# Reshaping a minibinder against a braconid MD-2-related protein

The target was an MD-2-related lipid-recognition domain-containing protein from Braconidae: MYRITLGLVLYLAVSANAAFQDCGSKVGSYNNVTVTNCDPDASICTLTRGKDVSININFELDKDIKKVNSVVHGIILGIPLSFPIAHPNACEASGLKCPMTKDGGPYEYKASLHVETFFPKLKVDVKWELKDENDSNIVCVLVPAELK

The starting design was a 79-residue minibinder: GEEFSENESPEEFRRRMRQIIEKFREELKRRRRARGEEDADDAIERAVELAREKLEAAEQGKISREEAFWMIIGVMLNV

A model of the two together, with the target as the first chain:
């Protein structure tokens, strides 16, 4: 019972045959995610140090949304670490025109990050959340990645 | 950016970094014990000492807070 329950949770988290998994989308749902130089059928995305990485998320809304903020965590050995991003207000920096209506989709979110050369080579699960004005998840995308 | 390096007081940064080091220390010990490698904790404790040295270097201004953060992660993962 105990091990079966834990295994089921891990199976759902690892059962992403595509690189990207839903990690808690609530007031929206994504239908496509692309990451620079990442094959969606690969089990892990390669992020190259010294280069920029872009993420595009196509999504729909379950309700009207007034504001969208991006929140990024890197999960390393199961430990979530906050990654502050330069422009978390997606209405200003990520191609979204707020306020957004439930029926106004599909919507496309875009963001870029620079992978610094001093970052260590490591594996990280990148948790990318778009939050509404109530701090509820619109979408949550988990991207398994390896820095090279 | 700013929360990572400039919006924290020195005491808040130190506390946060020490908490991160401790979380990695405990997780690495848990994983070694799950592999039957009990009593092989010396390498982990040495990594903690190295990580604390990077924290001190950031507090002394010898490296940036962001550099220290990533160096600490790298040291702990090299165990």
């Amino acid at each position: 019972m105990y091990r079966i329950t834990l295994g089921l949770v891990l199976y759902l988290a690892v059962s992403a045959n595509a690189a990207f998994q839903d990690c808690g989308s609530k007031v929206g749902s994504y239908n496509n995610v692309t990451v620079t130089n990442c094959d969606p059928d690969a089990s892990i995305c390669t992020l190259t140090r010294g280069k920029d990485v872009s993420i595009n998320i196509n999504f729909e809304l379950d309700k009207d949304i007034k504001k969208v903020n991006s929140v990024v965590h890197g999960i390393i050995l199961g430990i979530p670490l906050s990654f502050p991003i330069a422009h978390p207000n997606a209405c200003e920096a990520s191609g979204l025109k707020c306020p957004m209506t439930k029926d106004g989709g599909p919507y496309e979110y875009k963001a870029s990050l620079h992978v610094e050369t001093f970052f260590p080579k490591l594996k990280v699960d990148v948790k990318w959340e778009l939050k509404d004005e109530n701090d509820s998840n619109i979408v949550c995308v988990l991207v398994p990645a390896e820095l090279k | 950016g700013e929360e990572f390096s400039e919006n924290e007081s020195p005491e808040e940064f130190r506390r946060r970094m020490r908490q991160i080091i401790e979380k990695f220390r405990e997780e690495l010990k848990r994983r070694r014990r799950a592999r039957g490698e009990e009593d092989a904790d010396d390498a982990i404790e040495r990594a903690v000492e190295l990580a604390r040295e990077k924290l001190e270097a950031a507090e002394q201004g010898k490296i940036s807070r962001e550099e220290a953060f990533w160096m600490i992660i790298g040291v702990m993962l090299n165990v």

Let's begin with the site, a largely hydrophobic surface of strands and loops. Binder helix 1 lay against target I76, L77, I79 and L81, while helix 3 shared that patch and extended to target F83, F118, F119, P120 and L122.

All structures and binding changes here were predicted computationally, and none was measured. Each variant was compared with the reference, the best design up to that point.

## F24->W and G74->F

Predicted affinity was severely compromised. Binder F24 had nestled against target I76, L77, I79 and L81, and G74 had grazed target P120. The variant could not be placed reliably. Crowding is plausible, since both residues grew.

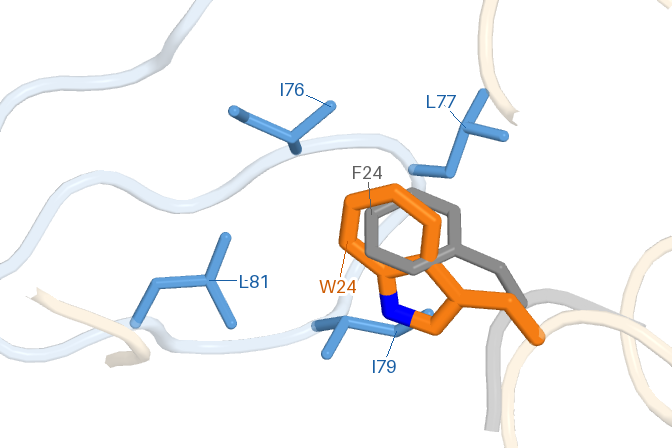
F24->W overlaid on the reference pose beside target I76, L77, I79 and L81, with the old side chain gray, the new one orange and target residues blue. In every panel, a dashed line is a polar contact in that particular model; a bond that most other predictions lack is treated as absent in the text.

## F24->H and E66->D

Modeled binding was greatly impaired, and no dependable complex emerged. Histidine brought polarity to a position facing aliphatic side chains, while aspartate shortened the residue that had reached target F118. Either could have mattered.

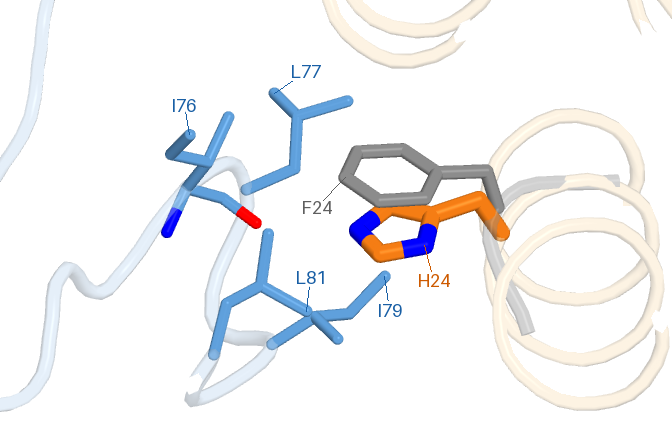
F24->H overlaid on the reference pose, with target I76, L77, I79 and L81.

## F24->A and R31->H

This pair was predicted to weaken binding sharply. Alanine removed the ring at 24, and histidine replaced an arginine that had leaned on target L77. With the variant's placement uncertain, we can only infer that helix 1 lost its grip.

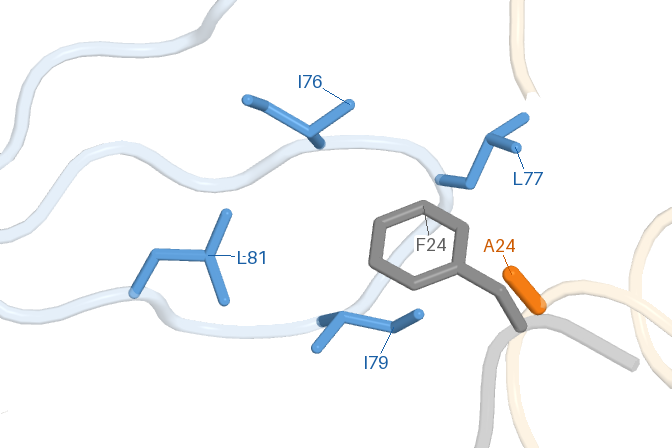
F24->A beside target I76, L77, I79 and L81.

## E67->F and W70->D

The model expected binding to fall steeply and found no convincing arrangement. Binder W70 had spanned target F83, F118, F119 and P120, with E67 also touching F118. A small, charged aspartate presumably suited that aromatic surface poorly, and the added ring at 67 did not rescue the variant.

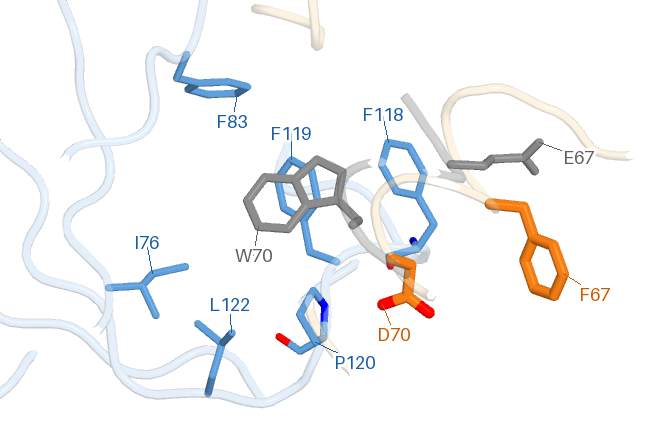
W70->D and E67->F near target F83, F118, F119 and P120.

## F4->N and E66->F

When these mutations were modeled, the complex was stabilized. Binder loop residue 4 let go of target P84, but F66 reached target E116, F118 and F119, where glutamate had met only F118. Ring-against-ring packing likely outweighed the loss, though neither mutation was tried alone. Both entered the reference.

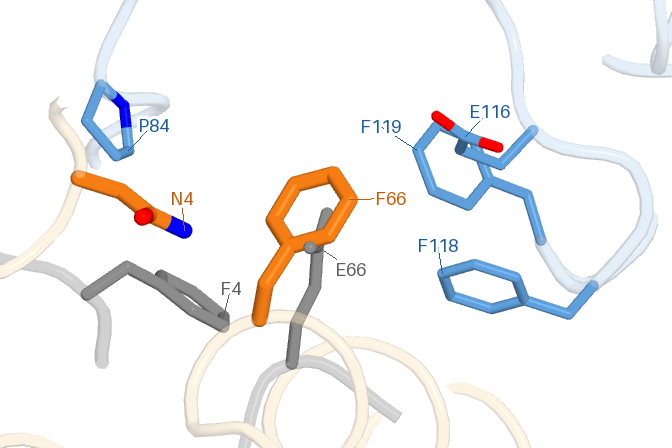
E66->F and F4->N with target P84, E116, F118 and F119.

## E27->Y and I73->R

Computed affinity was badly compromised, with no trustworthy binding geometry. Binder E27 had rested on target I79, and I73 on target L81. Burying arginine's charge against leucine would be costly, although the bulky tyrosine may have contributed.

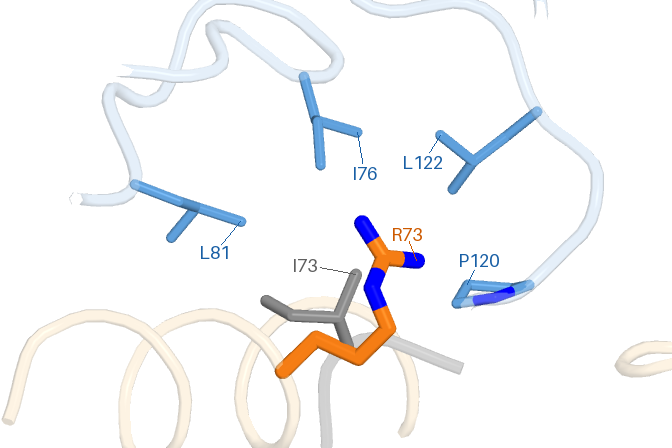
I73->R among target I76, L81, P120 and L122.

## E3->F and F24->T

Predicted binding was heavily impaired, and the binder's position became uncertain. Binder E3 had made no lasting contact, so suspicion falls on threonine, probably too small and polar to cover the patch beneath F24.

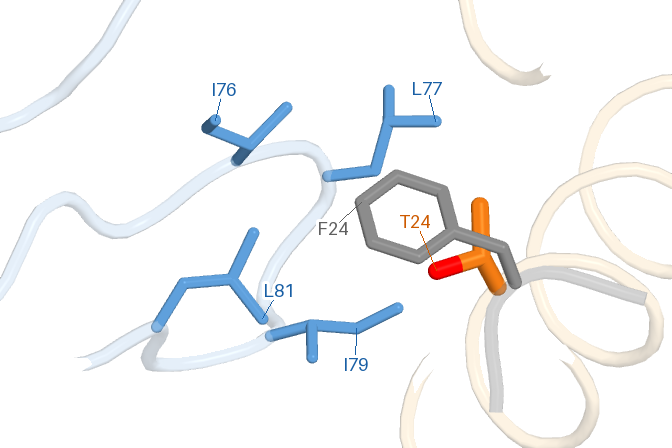
F24->T facing target I76, L77, I79 and L81.

## I73->L and G74->M

These mutations were expected to make binding much worse. Locally, things looked fine: L73 kept target L81 and added I76, while M74 settled on target P120. Elsewhere, binder R31 lost its hydrogen bond to the target L77 backbone, E67 left target F118, and binder L77 left target L122. The reshaped middle of helix 3 may have shifted how the binder sat.

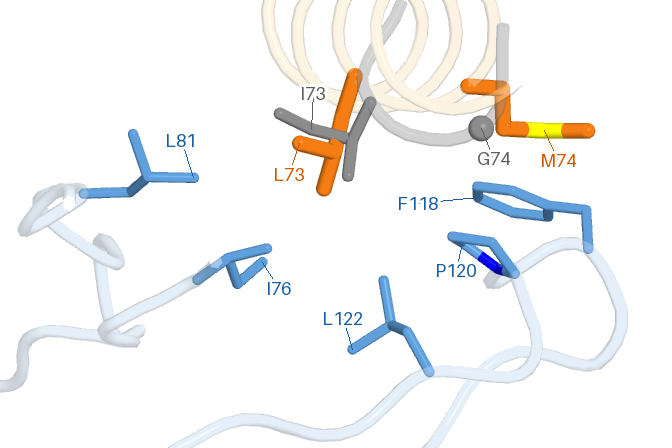
I73->L and G74->M with target I76, L81, F118, P120 and L122.

## K29->L and F69->L

Here the model expected binding to rise. Binder position 29 made no persistent contact before or after, and L69 gave up the phenylalanine's contacts with target L81 and F83. But binder F66 gained target F83 and P84 while releasing E116, and W70 gained target I76. Binder E27 lost target I79, and R31 lost its hydrogen bond to the target L77 backbone.

Perhaps the smaller residue at 69 let neighboring rings seat better, or leucine at 29 steadied helix 1. Both mutations were carried forward.

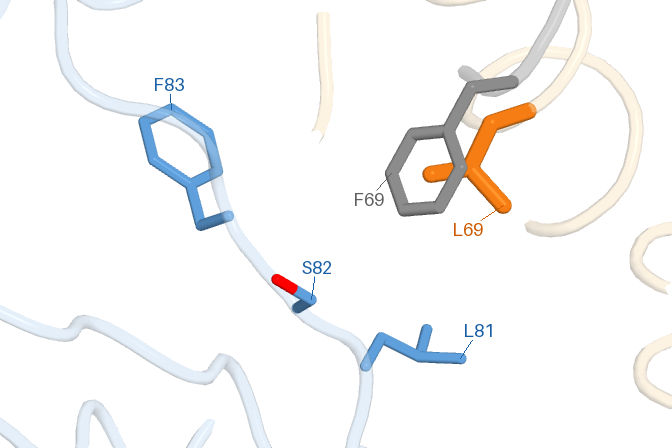
F69->L near target L81, S82 and F83.

## E2->Q and L77->W

The modeled complex was essentially unaffected. Binder residue 2 lost target S82, while W77 kept the leucine's partners, target I76, L77 and L122, and added K123. The wider reach brought no net gain, so the reference stood.

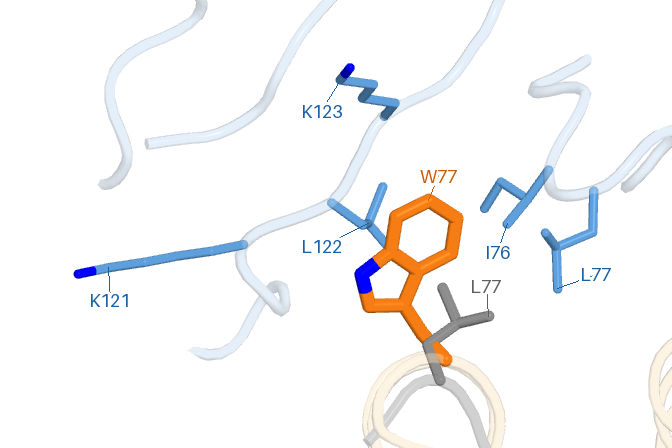
Binder L77->W with target I76, L77, K121, L122 and K123.

## E26->R and L77->V

Predicted affinity improved. Neither residue at binder position 26 engaged the target consistently, and V77 retained only target L122, dropping target I76 and L77. The contacts don't explain this gain. The variant became the reference.

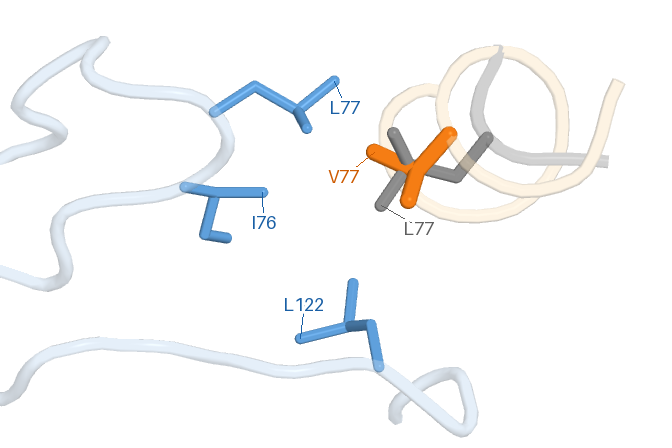
Binder L77->V with target I76, L77 and L122.

## F24->W and R31->L

Computed binding was strongly impaired. W24 still touched target I76, I79 and L81, but binder positions 24, 28 and 31 all lost target L77. Binder V77 moved from target L122 to target I76 and L77. This suggests that helix 1's hold on target L77 mattered.

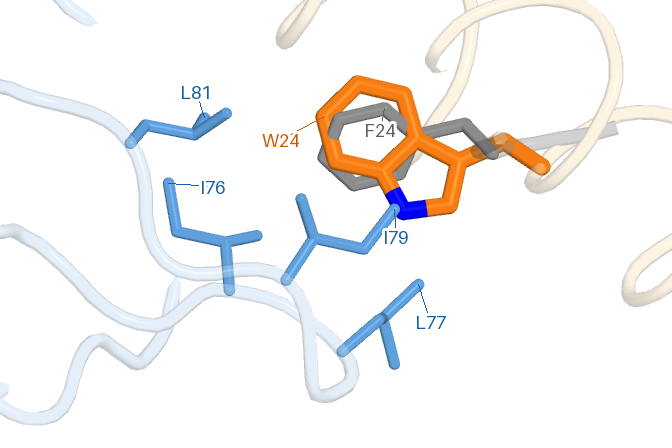
F24->W against target I76, L77, I79 and L81.

## I20->A and F66->L

The prediction was for far weaker binding. A20 only brushed target L81, where isoleucine had packed, and L66 kept target F118 but lost F83, P84 and F119. Both mutations reduced hydrophobic coverage, which probably explains the drop.

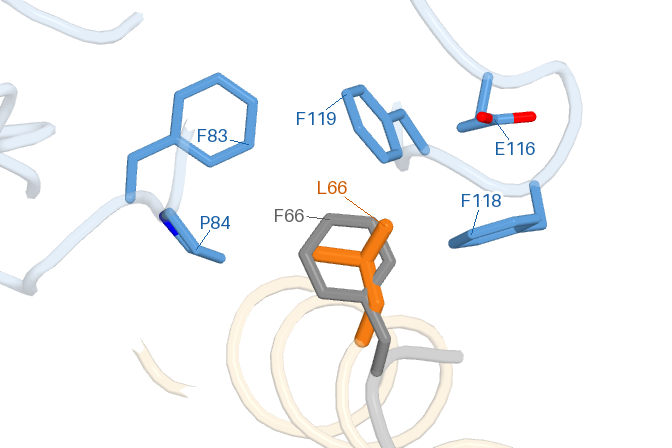
F66->L with target F83, P84, E116, F118 and F119.

## E2->Q and E67->L

The model expected binding to hold. Binder residue 2 lost a glancing touch on target S82, and L67 lay on target F118 as glutamate had. Extra hydrophobicity there apparently offered little, and neither mutation was kept.

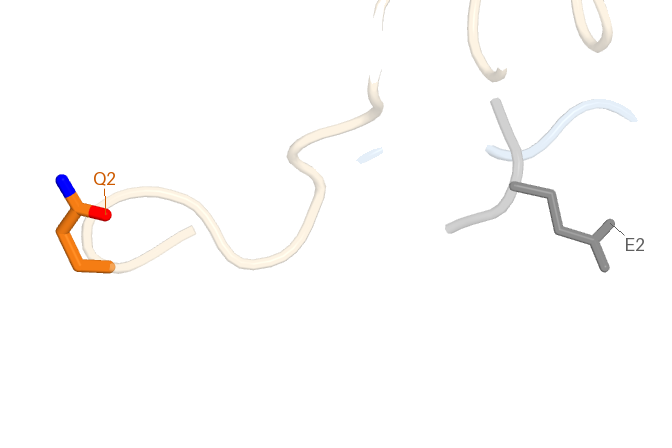
E2->Q with the old binder overlaid on the new pose and no target residue close enough to draw.

## F24->Y and E67->R

When modeled, the complex was about as stable as before. Y24 kept target I76, L77 and I79, lost L81, and hydrogen-bonded to the I76 backbone. R67 still met target F118, and binder V77 picked up target I76 and L77. Tyrosine's six-membered ring seemed an adequate substitute, but the reference stayed.

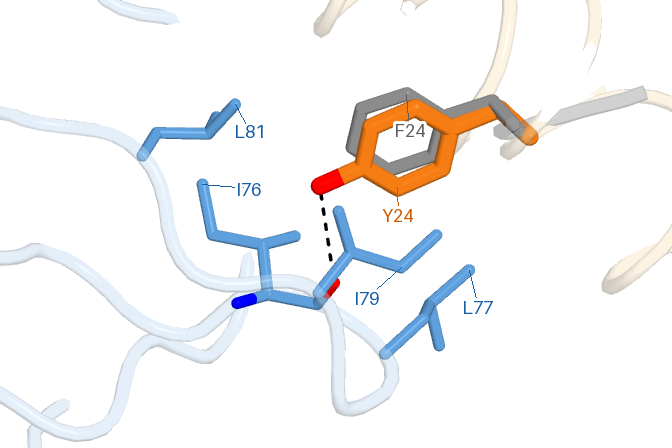
F24->Y beside target I76, L77, I79 and L81.

## I20->Y and F24->M

Predicted affinity was compromised. Y20 reached target I79 as well as L81, but M24 held only target L77 and I79. Target L81 also traded binder I73 for L69 and W70. Flexible methionine may have filled the patch less well than a flat ring.

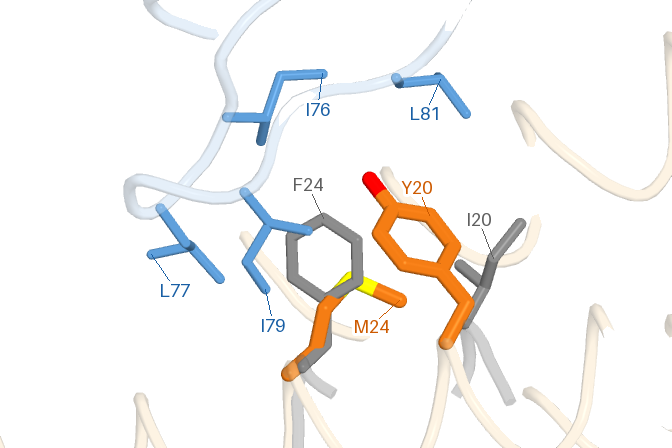
F24->M and I20->Y with target I76, L77, I79 and L81.

## I20->W and W70->R

Modeled binding was drastically impaired, leaving no credible placement. Binder I20 had sat on target L81, and W70 had bridged target I76, F83, F118, F119 and P120. Like aspartate earlier, arginine probably clashed with that nonpolar environment, though tryptophan at 20 could also have crowded the interface.

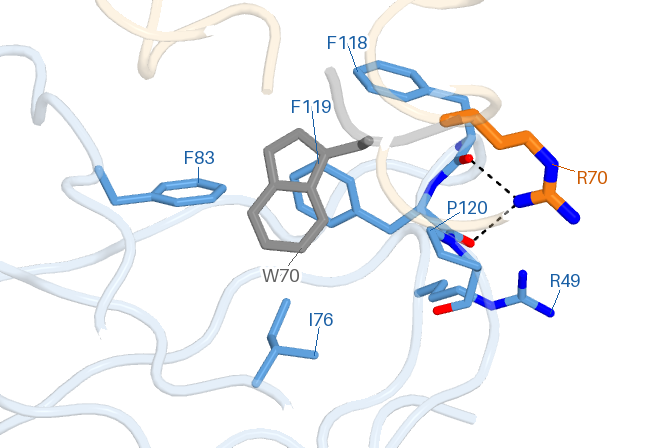
W70->R with target R49, I76, F83, F118, F119 and P120.

## The resulting design and what this target wants

The best design carried F4->N, E26->R, K29->L, E66->F, F69->L and L77->V: GEENSENESPEEFRRRMRQIIEKFRRELLRRRRARGEEDADDAIERAVELAREKLEAAEQGKISRFEALWMIIGVMVNV

Its predicted binding was far better than the starting design's, and its interface was modeled with confidence.

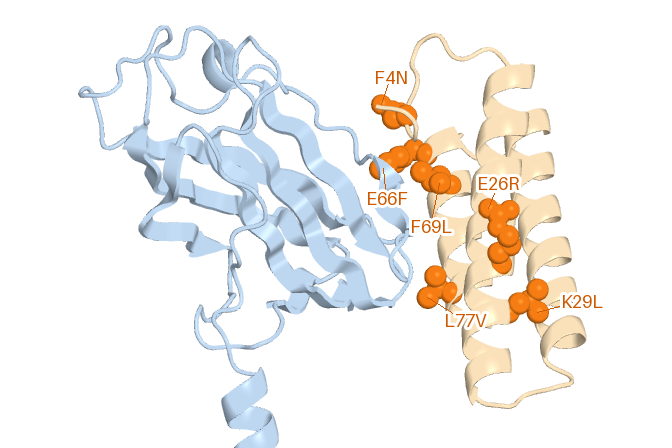
The final complex, with the target pale blue, the binder pale orange and side chains that differ from the start as orange spheres.

So what should you take away? The predictions favored aromatic side chains spread across a hydrophobic surface. On helix 1, that meant phenylalanine at 24, with tyrosine tolerated, covering the target's I76 to L81 stretch. Binder I20 supported it at target L81, as did L28 and R31 at target L77.

On helix 3, they favored F66 and W70 against target F83, F118 and F119, with I73 on target I76 and L81. Smaller aliphatic residues served at 69 and 77, and binder N78 hydrogen-bonded to the target K121 backbone. Position 67 accepted glutamate, leucine or arginine.

The predictions disfavored variants with charge at 70 or 73, bulk at 74, trimmed side chains at 20 and 66, or tryptophan, histidine, alanine, threonine or methionine at 24. Because every mutation came with a partner, each of these single-position preferences remains an inference.